A leucine lies amid the charged and polar side chains of a surface helix in YgiN, a bacterial quinol monooxygenase. That helix, a neighbouring strand and nearby loops formed the site for a 67-residue minibinder. All structures and binding effects described here were inferred by computation, not observed.

Target sequence: MKFIKSAFTILALIFLTYSCGVQNKMKTTTPRDEMLIRISEIKIEEQYLEEYIKILKYEAEASVRLEPGVISIYPMFQKENPTEIRILEIYADNEAYKAHLETPHFKEYKSSTLNMVESLKLIDMEAIDGETMSKIFKKLE

Starting binder: GPKTFPEQMMEALQKLGLKAQAELEQAIAEYAEAQGDKKKSADLAKTIGRLQRKIQYILDQMEDIAS

Computed backbone of the complex, before any changes:
């Protein structure tokens, strides 16, 4: 009885590793289609706006410089309502996004600004024309 | 050992949540007493709205950490 249960457990583990191998094969051919694009909508409490912008500027600069998988962290604010922050975020793929969350500069941003945020909304986006994107950034060279 | 980043964030969120809830309760009580003062009532309504949004943000962040 004990050996039968152990054999079943081993077979289940072999099946799981086989399934993972098949999944890896499916993701090698479409890098542009794997991009994560989103708009972050962030409302900042007025008393913290100046300090928040300094911290966000550092985080955005560090992310683009240090992480090849961060294609864009492009922070903006509404001219008429400067506490309304918008960030255009573009990651090469989901793994690049996950790696970004583990960086010291992201963790410092998150912990330092937690008390400054009034609301946060993350809006997933799709590019209408992903091929034009590289031409746009090249104009800033 | 030292606290992990999610543990640090959860503790910070819990403190912020308790503070925001206490401030909201105070603002609601003051709003109930501000009858007839249009400016004070309007200012308190804005404060209540801000604190409600802040509390929802805190709750959403706690849910993200727990998931």
């Amino acid at each position: 009885m004990k050996f039968i249960k152990s054999a079943f457990t081993i077979l289940a583990l072999i099946f799981l590793t086989y399934s993972c191998g098949v999944q890896n094969k499916m993701k090698t051919t479409t890098p542009r289609d794997e991009m994560l694009i989103r708009i972050s909508e962030i409302k900042i409490e007025e008393q913290y706006l100046e300090e928040y912008i300094k911290i966000l500027k550092y985080e955005a600069e560090a992310s683009v410089r240090l992480e090849p998988g961060v294609i864009s962290i492009y922070p903006m604010f509404q001219k008429e309502n400067p506490t309304e922050i918008r960030i255009l975020e573009i990651y090469a793929d989901n793994e690049a996004y996950k790696a970004h969350l583990e960086t010291p500069h992201f963790k410092e941003y998150k912990s330092s600004t937690l008390n400054m945020v009034e609301s946060l909304k993350l809006i997933d986006m799709e590019a209408i024309d992903g091929e034009t994107m590289s031409k746009i950034f090249k104009k800033l060279e | 050992g030292p606290k992990t980043f999610p543990e640090q964030m959860m503790e910070a969120l819990q403190k912020l949540g308790l503070k925001a809830q206490a401030e909201l309760e105070q603002a609601i009580a003051e709003y109930a007493e501000a009858q007839g003062d249009k400016k004070k009532s309007a200012d308190l309504a804005k404060t209540i709205g801000r604190l409600q949004r802040k509390i929802q943000y805190i709750l959403d962040q706690m849910e993200d950490i727990a998931s």

The leucine was the target's L114. From the binder's first helix, M9, L13 and L16 gathered around it, while F5 lay against the target's K107 and K110. From the second, Y57 reached L114 and the strand, Q61 met K110, and R50, R53 and K54 faced the target's E45 and E118. Each candidate was made from, and compared with, the best design so far, called the parent. Edited residues always belong to the binder, and their contact partners to the target.

The first candidate combined F5→Q, Y57→L and Q61→L. F5 had rested on K107 and K110, Y57 had covered L114, V117, S119 and L120, and Q61 had hydrogen-bonded to K110. Under these edits, predicted affinity fell sharply. No reliable placement emerged, perhaps because two aromatic surfaces and a hydrogen bond disappeared together.

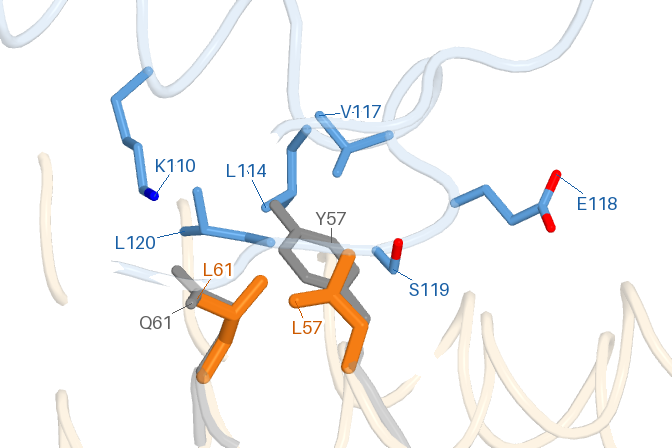
Y57→L and Q61→L overlaid on the parent's pose near the target's K110, L114 and L120, with old side chains gray, new ones orange and target residues blue. Here and below, any dashes link polar atoms that lie close in one sampled model; the text counts only contacts that most of the models share.

The second candidate carried A12→L, R53→N and Q61→L. A12 had grazed L114, R53 had formed a salt bridge with E118, and Q61 had bonded to K110. The screen predicted much weaker binding, and the binder's position was uncertain. Asparagine is short and neutral, and leucine's side chain cannot hydrogen-bond, so both polar links were probably lost.

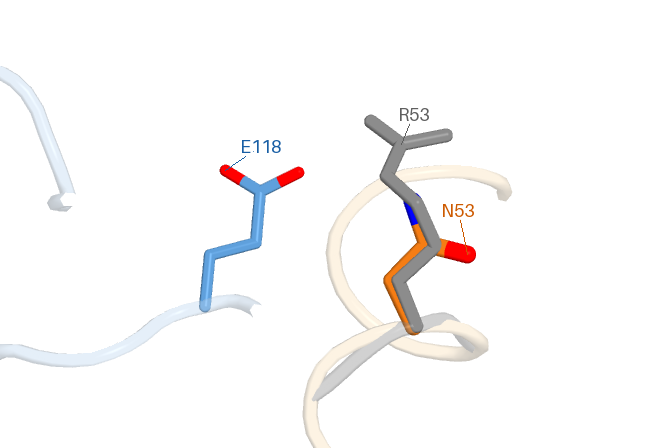
R53→N overlaid on the parent's pose beside the target's E118.

Next came R50→K, R53→I and K54→N. Both arginines had touched E118, R50 and K54 had paired with E45, and K54 had also bonded to the backbone of N115 and V117. Relative to the parent, the computed outcome was a large loss, without a trustworthy pose. A single positive charge was presumably too little for this acidic patch.

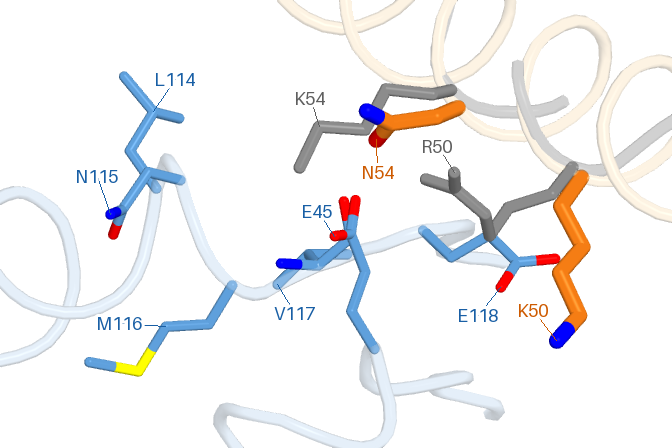
K54→N and R50→K overlaid on the parent's pose near the target's E45, N115, V117 and E118.

F5→L and L16→I altered the residues lying on K107 and K110, and on L114 and N115, respectively. Checked in silico, the pair looked like a severe downgrade, with no dependable docking. Both edits preserved hydrophobicity, suggesting that shape mattered: leucine lacks a flat ring, and isoleucine branches close to the backbone.

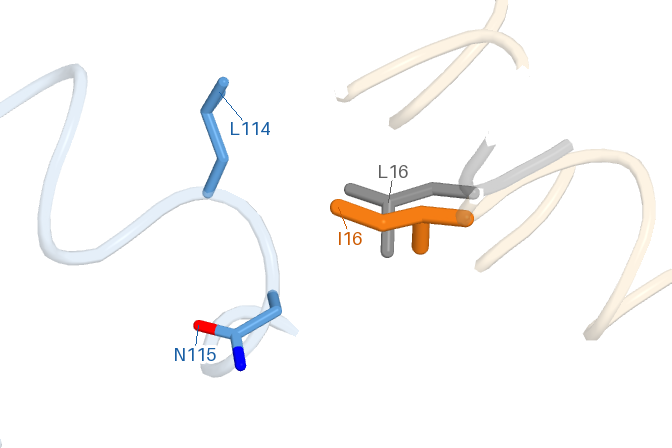
L16→I beside the target's L114 and N115.

The fifth candidate joined F5→M and L16→V to Q61→D, changing both partners of K110 at these positions and one of L114. Modelled affinity dropped steeply, and the complex was poorly defined. Aspartate could in principle attract K110, but any benefit may have been outweighed by losing the ring and shortening residue 16.

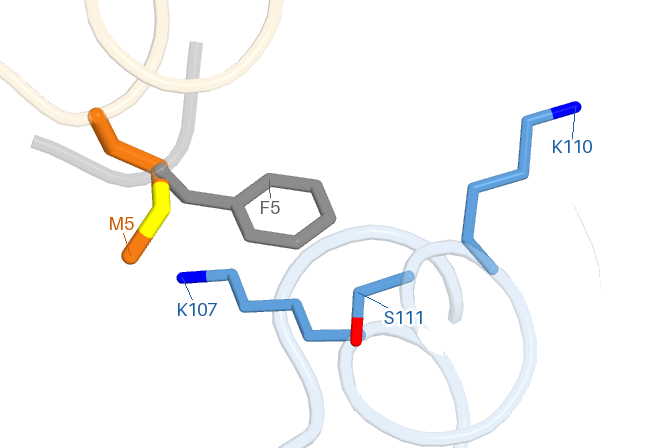
F5→M overlaid on the parent's pose near the target's K107, K110 and S111.

F5→M returned with L16→S and Y57→M, replacing the ring on the target's lysines and two residues bordering L114. Binding was predicted to weaken greatly, and no arrangement was convincing. Flexible methionines and a small serine probably offered a poor substitute for that nonpolar surface.

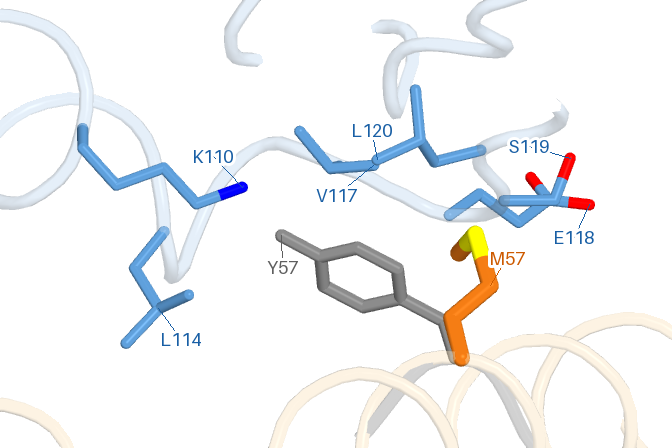
Y57→M overlaid on the parent's pose near the target's L114, V117, S119 and L120.

Another candidate took F5→G, R50→T and R53→H, at the contact with K107 and K110 and the bridges to E45 and E118. The computed result was a heavy loss, with the pose unresolved. Glycine has no side chain, threonine is neutral and histidine mostly so, which likely loosened both helices from the target.

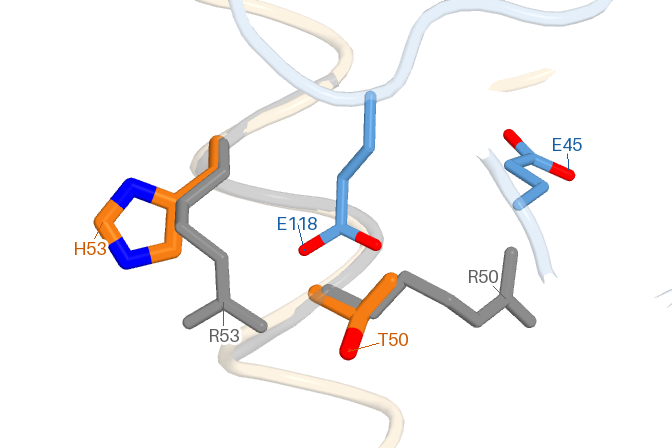
R50→T and R53→H overlaid on the parent's pose near the target's E45 and E118.

The eighth candidate paired G17→L, at a position without lasting target contact, with Q61→E, at the hydrogen bond to K110. In silico this looked like an upgrade, and it became the parent. E61 formed a salt bridge with K110, adding charge attraction at glutamine's reach. L17 stayed off the target but may have steadied its helix, as leucine favors helices more than glycine does. Either edit could have contributed.

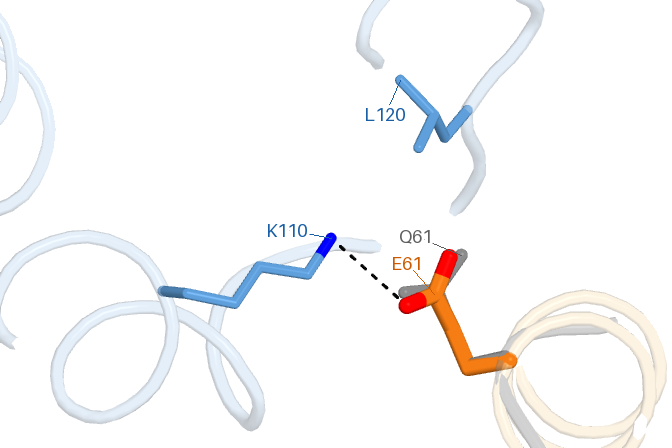
Q61→E near the target's K110 and L120.

L13→S, K19→Q and T47→D followed. L13 had leaned on L114, whereas the other two had no regular partner. Under these edits, predicted affinity rose, and all three were carried forward. S13 only brushed L114, Q19 and D47 remained unengaged, and the binder's Y57 lost contact with S119. The contacts did not explain the gain, though L13 appeared dispensable.

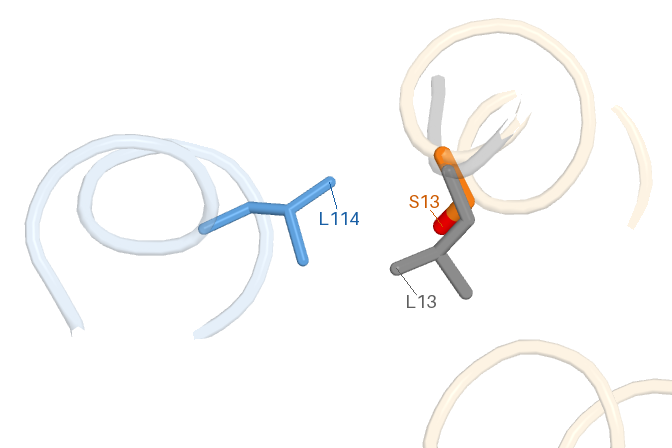
L13→S beside the target's L114.

The tenth candidate made A20→V, I58→A and I65→A, none at a persistent contact. The screen predicted stronger binding, and this became the parent. The new side chains also stayed clear of the target, but the binder's K54 now nestled against E45 and its E61 against L114. A subtle adjustment of the helices may have been responsible.

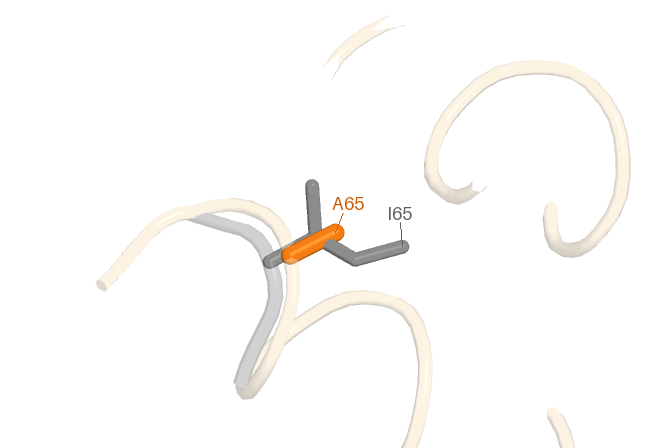
I65→A, with no target residue near enough to be drawn.

F5→M, A12→V and Y57→Q then changed the ring on K107 and K110, a marginal neighbour of L114, and the ring over L114, V117 and L120. Against the new parent, the modelled outcome was a large loss, with no secure placement. Polar glutamine likely made a poor cover for three hydrophobic side chains, although F5 was lost too.

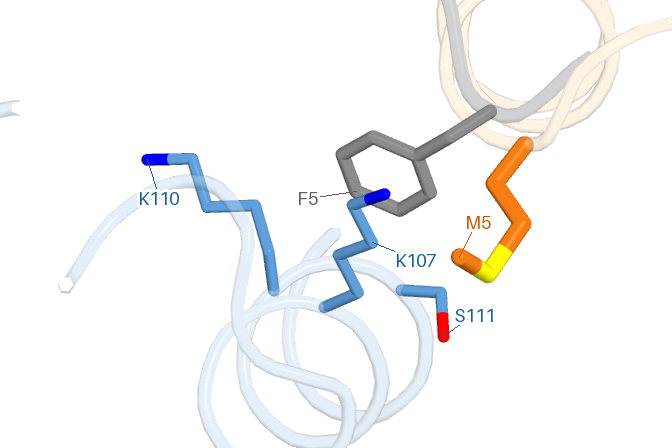
F5→M overlaid on the parent's pose near the target's K107, K110 and S111.

The twelfth candidate contained F5→I, A12→D and S13→N. F5 had lain along the two lysines, and the others had skimmed L114. In silico it looked far poorer, and the pose shifted. I5 moved to L101, E102 and F106, D12 pressed on L114, and N13 still grazed it. The binder's K3 and Q8 picked up K107, but its M9 lost K110, S111 and L114. The new contacts apparently did not compensate.

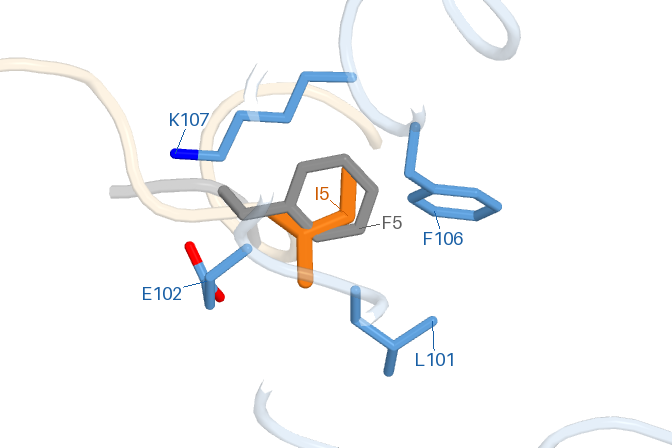
F5→I near the target's L101, E102, F106 and K107, with the parent overlaid on the candidate's pose.

F5→K, L16→Y and Y57→D replaced the partner of K107 and K110 and two partners of L114. Predicted affinity went far down. The binder sat differently, with none of the new residues holding on to the target. Lysine facing lysines, and aspartate facing a hydrophobic patch, plausibly disfavored the earlier arrangement.

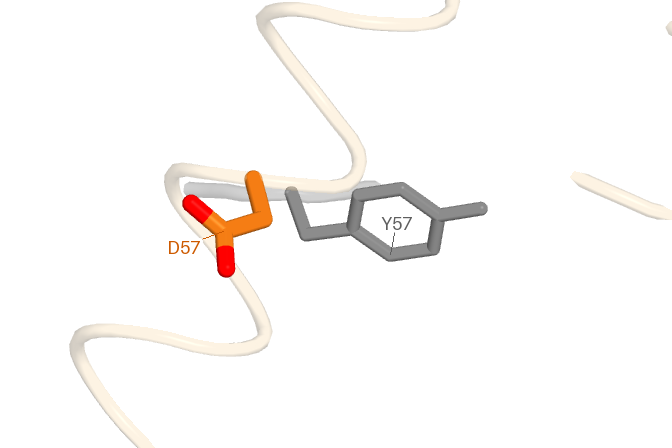
Y57→D with the parent overlaid on the candidate's pose and no target residue within drawing range.

The next candidate combined F5→L, K54→Q and Y57→I. Both rings had held their usual places, while K54 had bridged to E45, bonded to the N115 and V117 backbone, and made a main-chain hydrogen bond with E118. Binding was predicted to be much weaker, with no credible pose. Glutamine can donate hydrogen bonds but lacks lysine's charge, which may have compounded the loss of the rings.

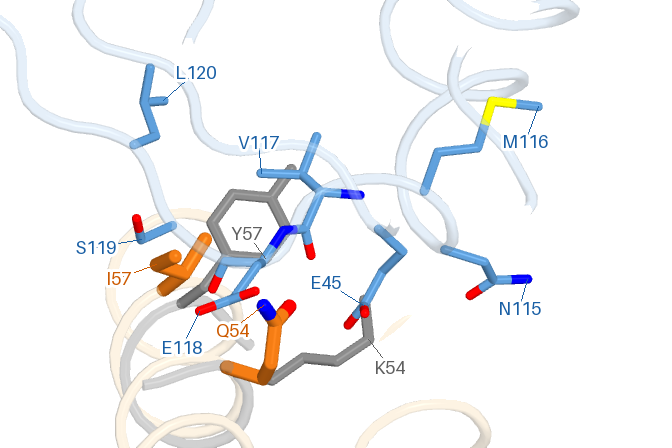
K54→Q and Y57→I overlaid on the parent's pose near the target's E45, V117, E118 and L120.

R50→H, K54→Y and Y57→F altered both bridges to E45 and the cover over L114, V117 and L120. The computed outcome was a major loss, and the docking was indeterminate. Phenylalanine kept the ring, so the missing charges were the likelier cause, though a role for the tyrosine hydroxyl could not be excluded.

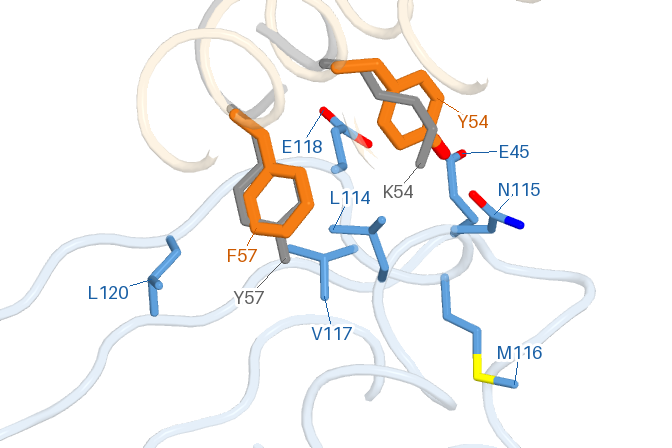
K54→Y and Y57→F overlaid on the parent's pose near the target's E45, L114, V117 and L120.

The sixteenth candidate carried F5→Y, at the contact with K107 and K110, plus D47→E and A58→I, both away from the target. In silico it looked about even, and the parent was retained. Y5 held K107 but not K110, while E47 and I58 found no partners. The binder's R50 drew against E45, K54 eased off it, and Y57 lost L114. Position 5 seemed to accept another aromatic ring, which can lie along lysine's hydrocarbon stem.

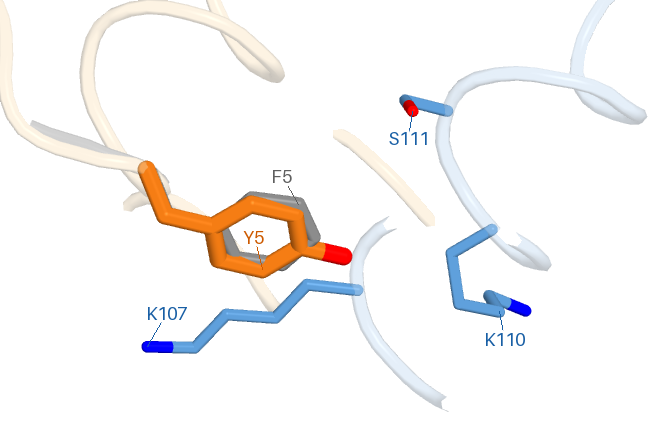
F5→Y near the target's K107, K110 and S111.

R50→P, R53→N and K54→T replaced the basic residues paired with E45 and E118. Under these edits, modelled affinity fell a long way, and no pose could be trusted. None of the replacements could form a salt bridge, and proline may also have distorted the helix.

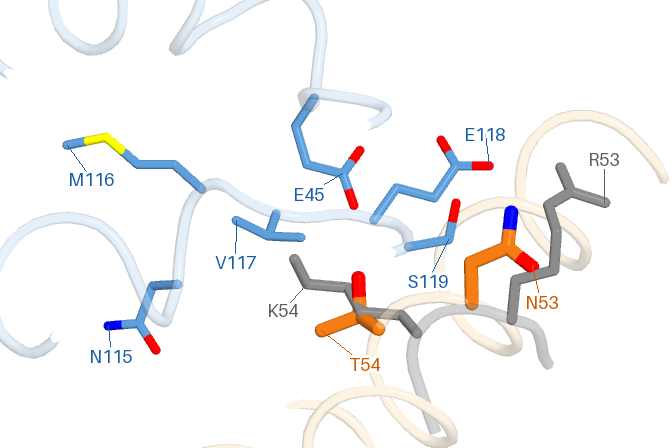
K54→T and R53→N overlaid on the parent's pose near the target's E45, V117 and E118.

A12→L and K54→M changed a slight contact with L114 and the link to E45 and the target backbone. The screen predicted far weaker binding. The binder relocated, placing L12 against the target's L66, E67, T103, P104 and H105, and M54 against the target's Y58, H105 and E108. Methionine approximates lysine's shape without its charged, hydrogen-bonding tip, which may have released the binder; crowding by L12 was also possible.

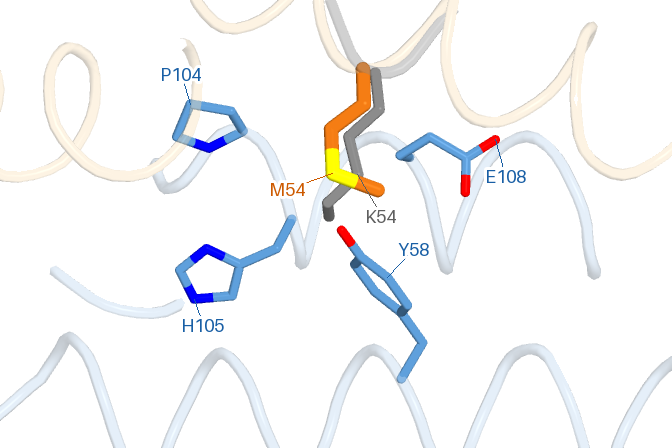
K54→M near the target's Y58, H105 and E108, with the parent overlaid on the candidate's pose.

The nineteenth candidate brought together R50→H, K54→Y and E61→W, where the old residues had bridged to E45 or, for E61, to K110 while touching L114. The predicted outcome was a large loss, with no settled placement. Even with F5 and Y57 intact, bulky rings apparently could not replace the charge pairs.

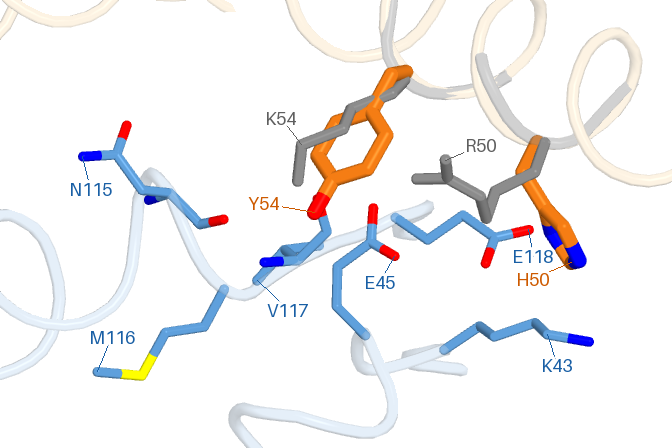
K54→Y and R50→H overlaid on the parent's pose near the target's K43, E45 and E118.

The best design was the tenth candidate, which carried L13→S, G17→L, K19→Q, A20→V, T47→D, I58→A, Q61→E and I65→A. Its modelled interface was well defined, and its predicted binding was far better than the start's.

Final binder: GPKTFPEQMMEASQKLLLQVQAELEQAIAEYAEAQGDKKKSADLAKDIGRLQRKIQYALDEMEDAAS

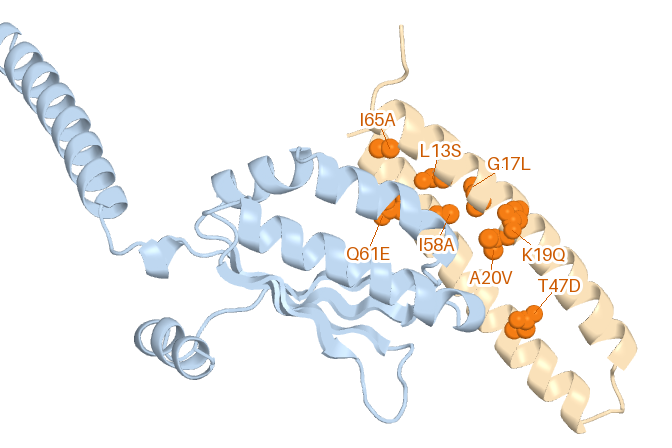
The final complex, with the target pale blue, the binder pale orange and side chains differing from the start as orange spheres.

The predictions favored a hydrophobic centre flanked by complementary charges. The binder's M9, L16 and Y57 surrounded the target's L114, with Y57 extending to V117 and L120. Binder position 5 appeared to need an aromatic ring against the target's K107. Long basic side chains at binder positions 50, 53 and 54 suited the target's E45 and E118, with K54 also bonding to backbone, and glutamate at position 61 complemented the target's K110.

The predictions argued against giving up the rings at 5 and 57, neutralizing the basic cluster, or replacing L16, while enlarging A12 appeared only in losing candidates. Because edits always came in groups, these preferences were inferred from recurring patterns. Predicted gains came with that core left intact, a charge matched at its rim, and changes at positions with little or no hold on the target.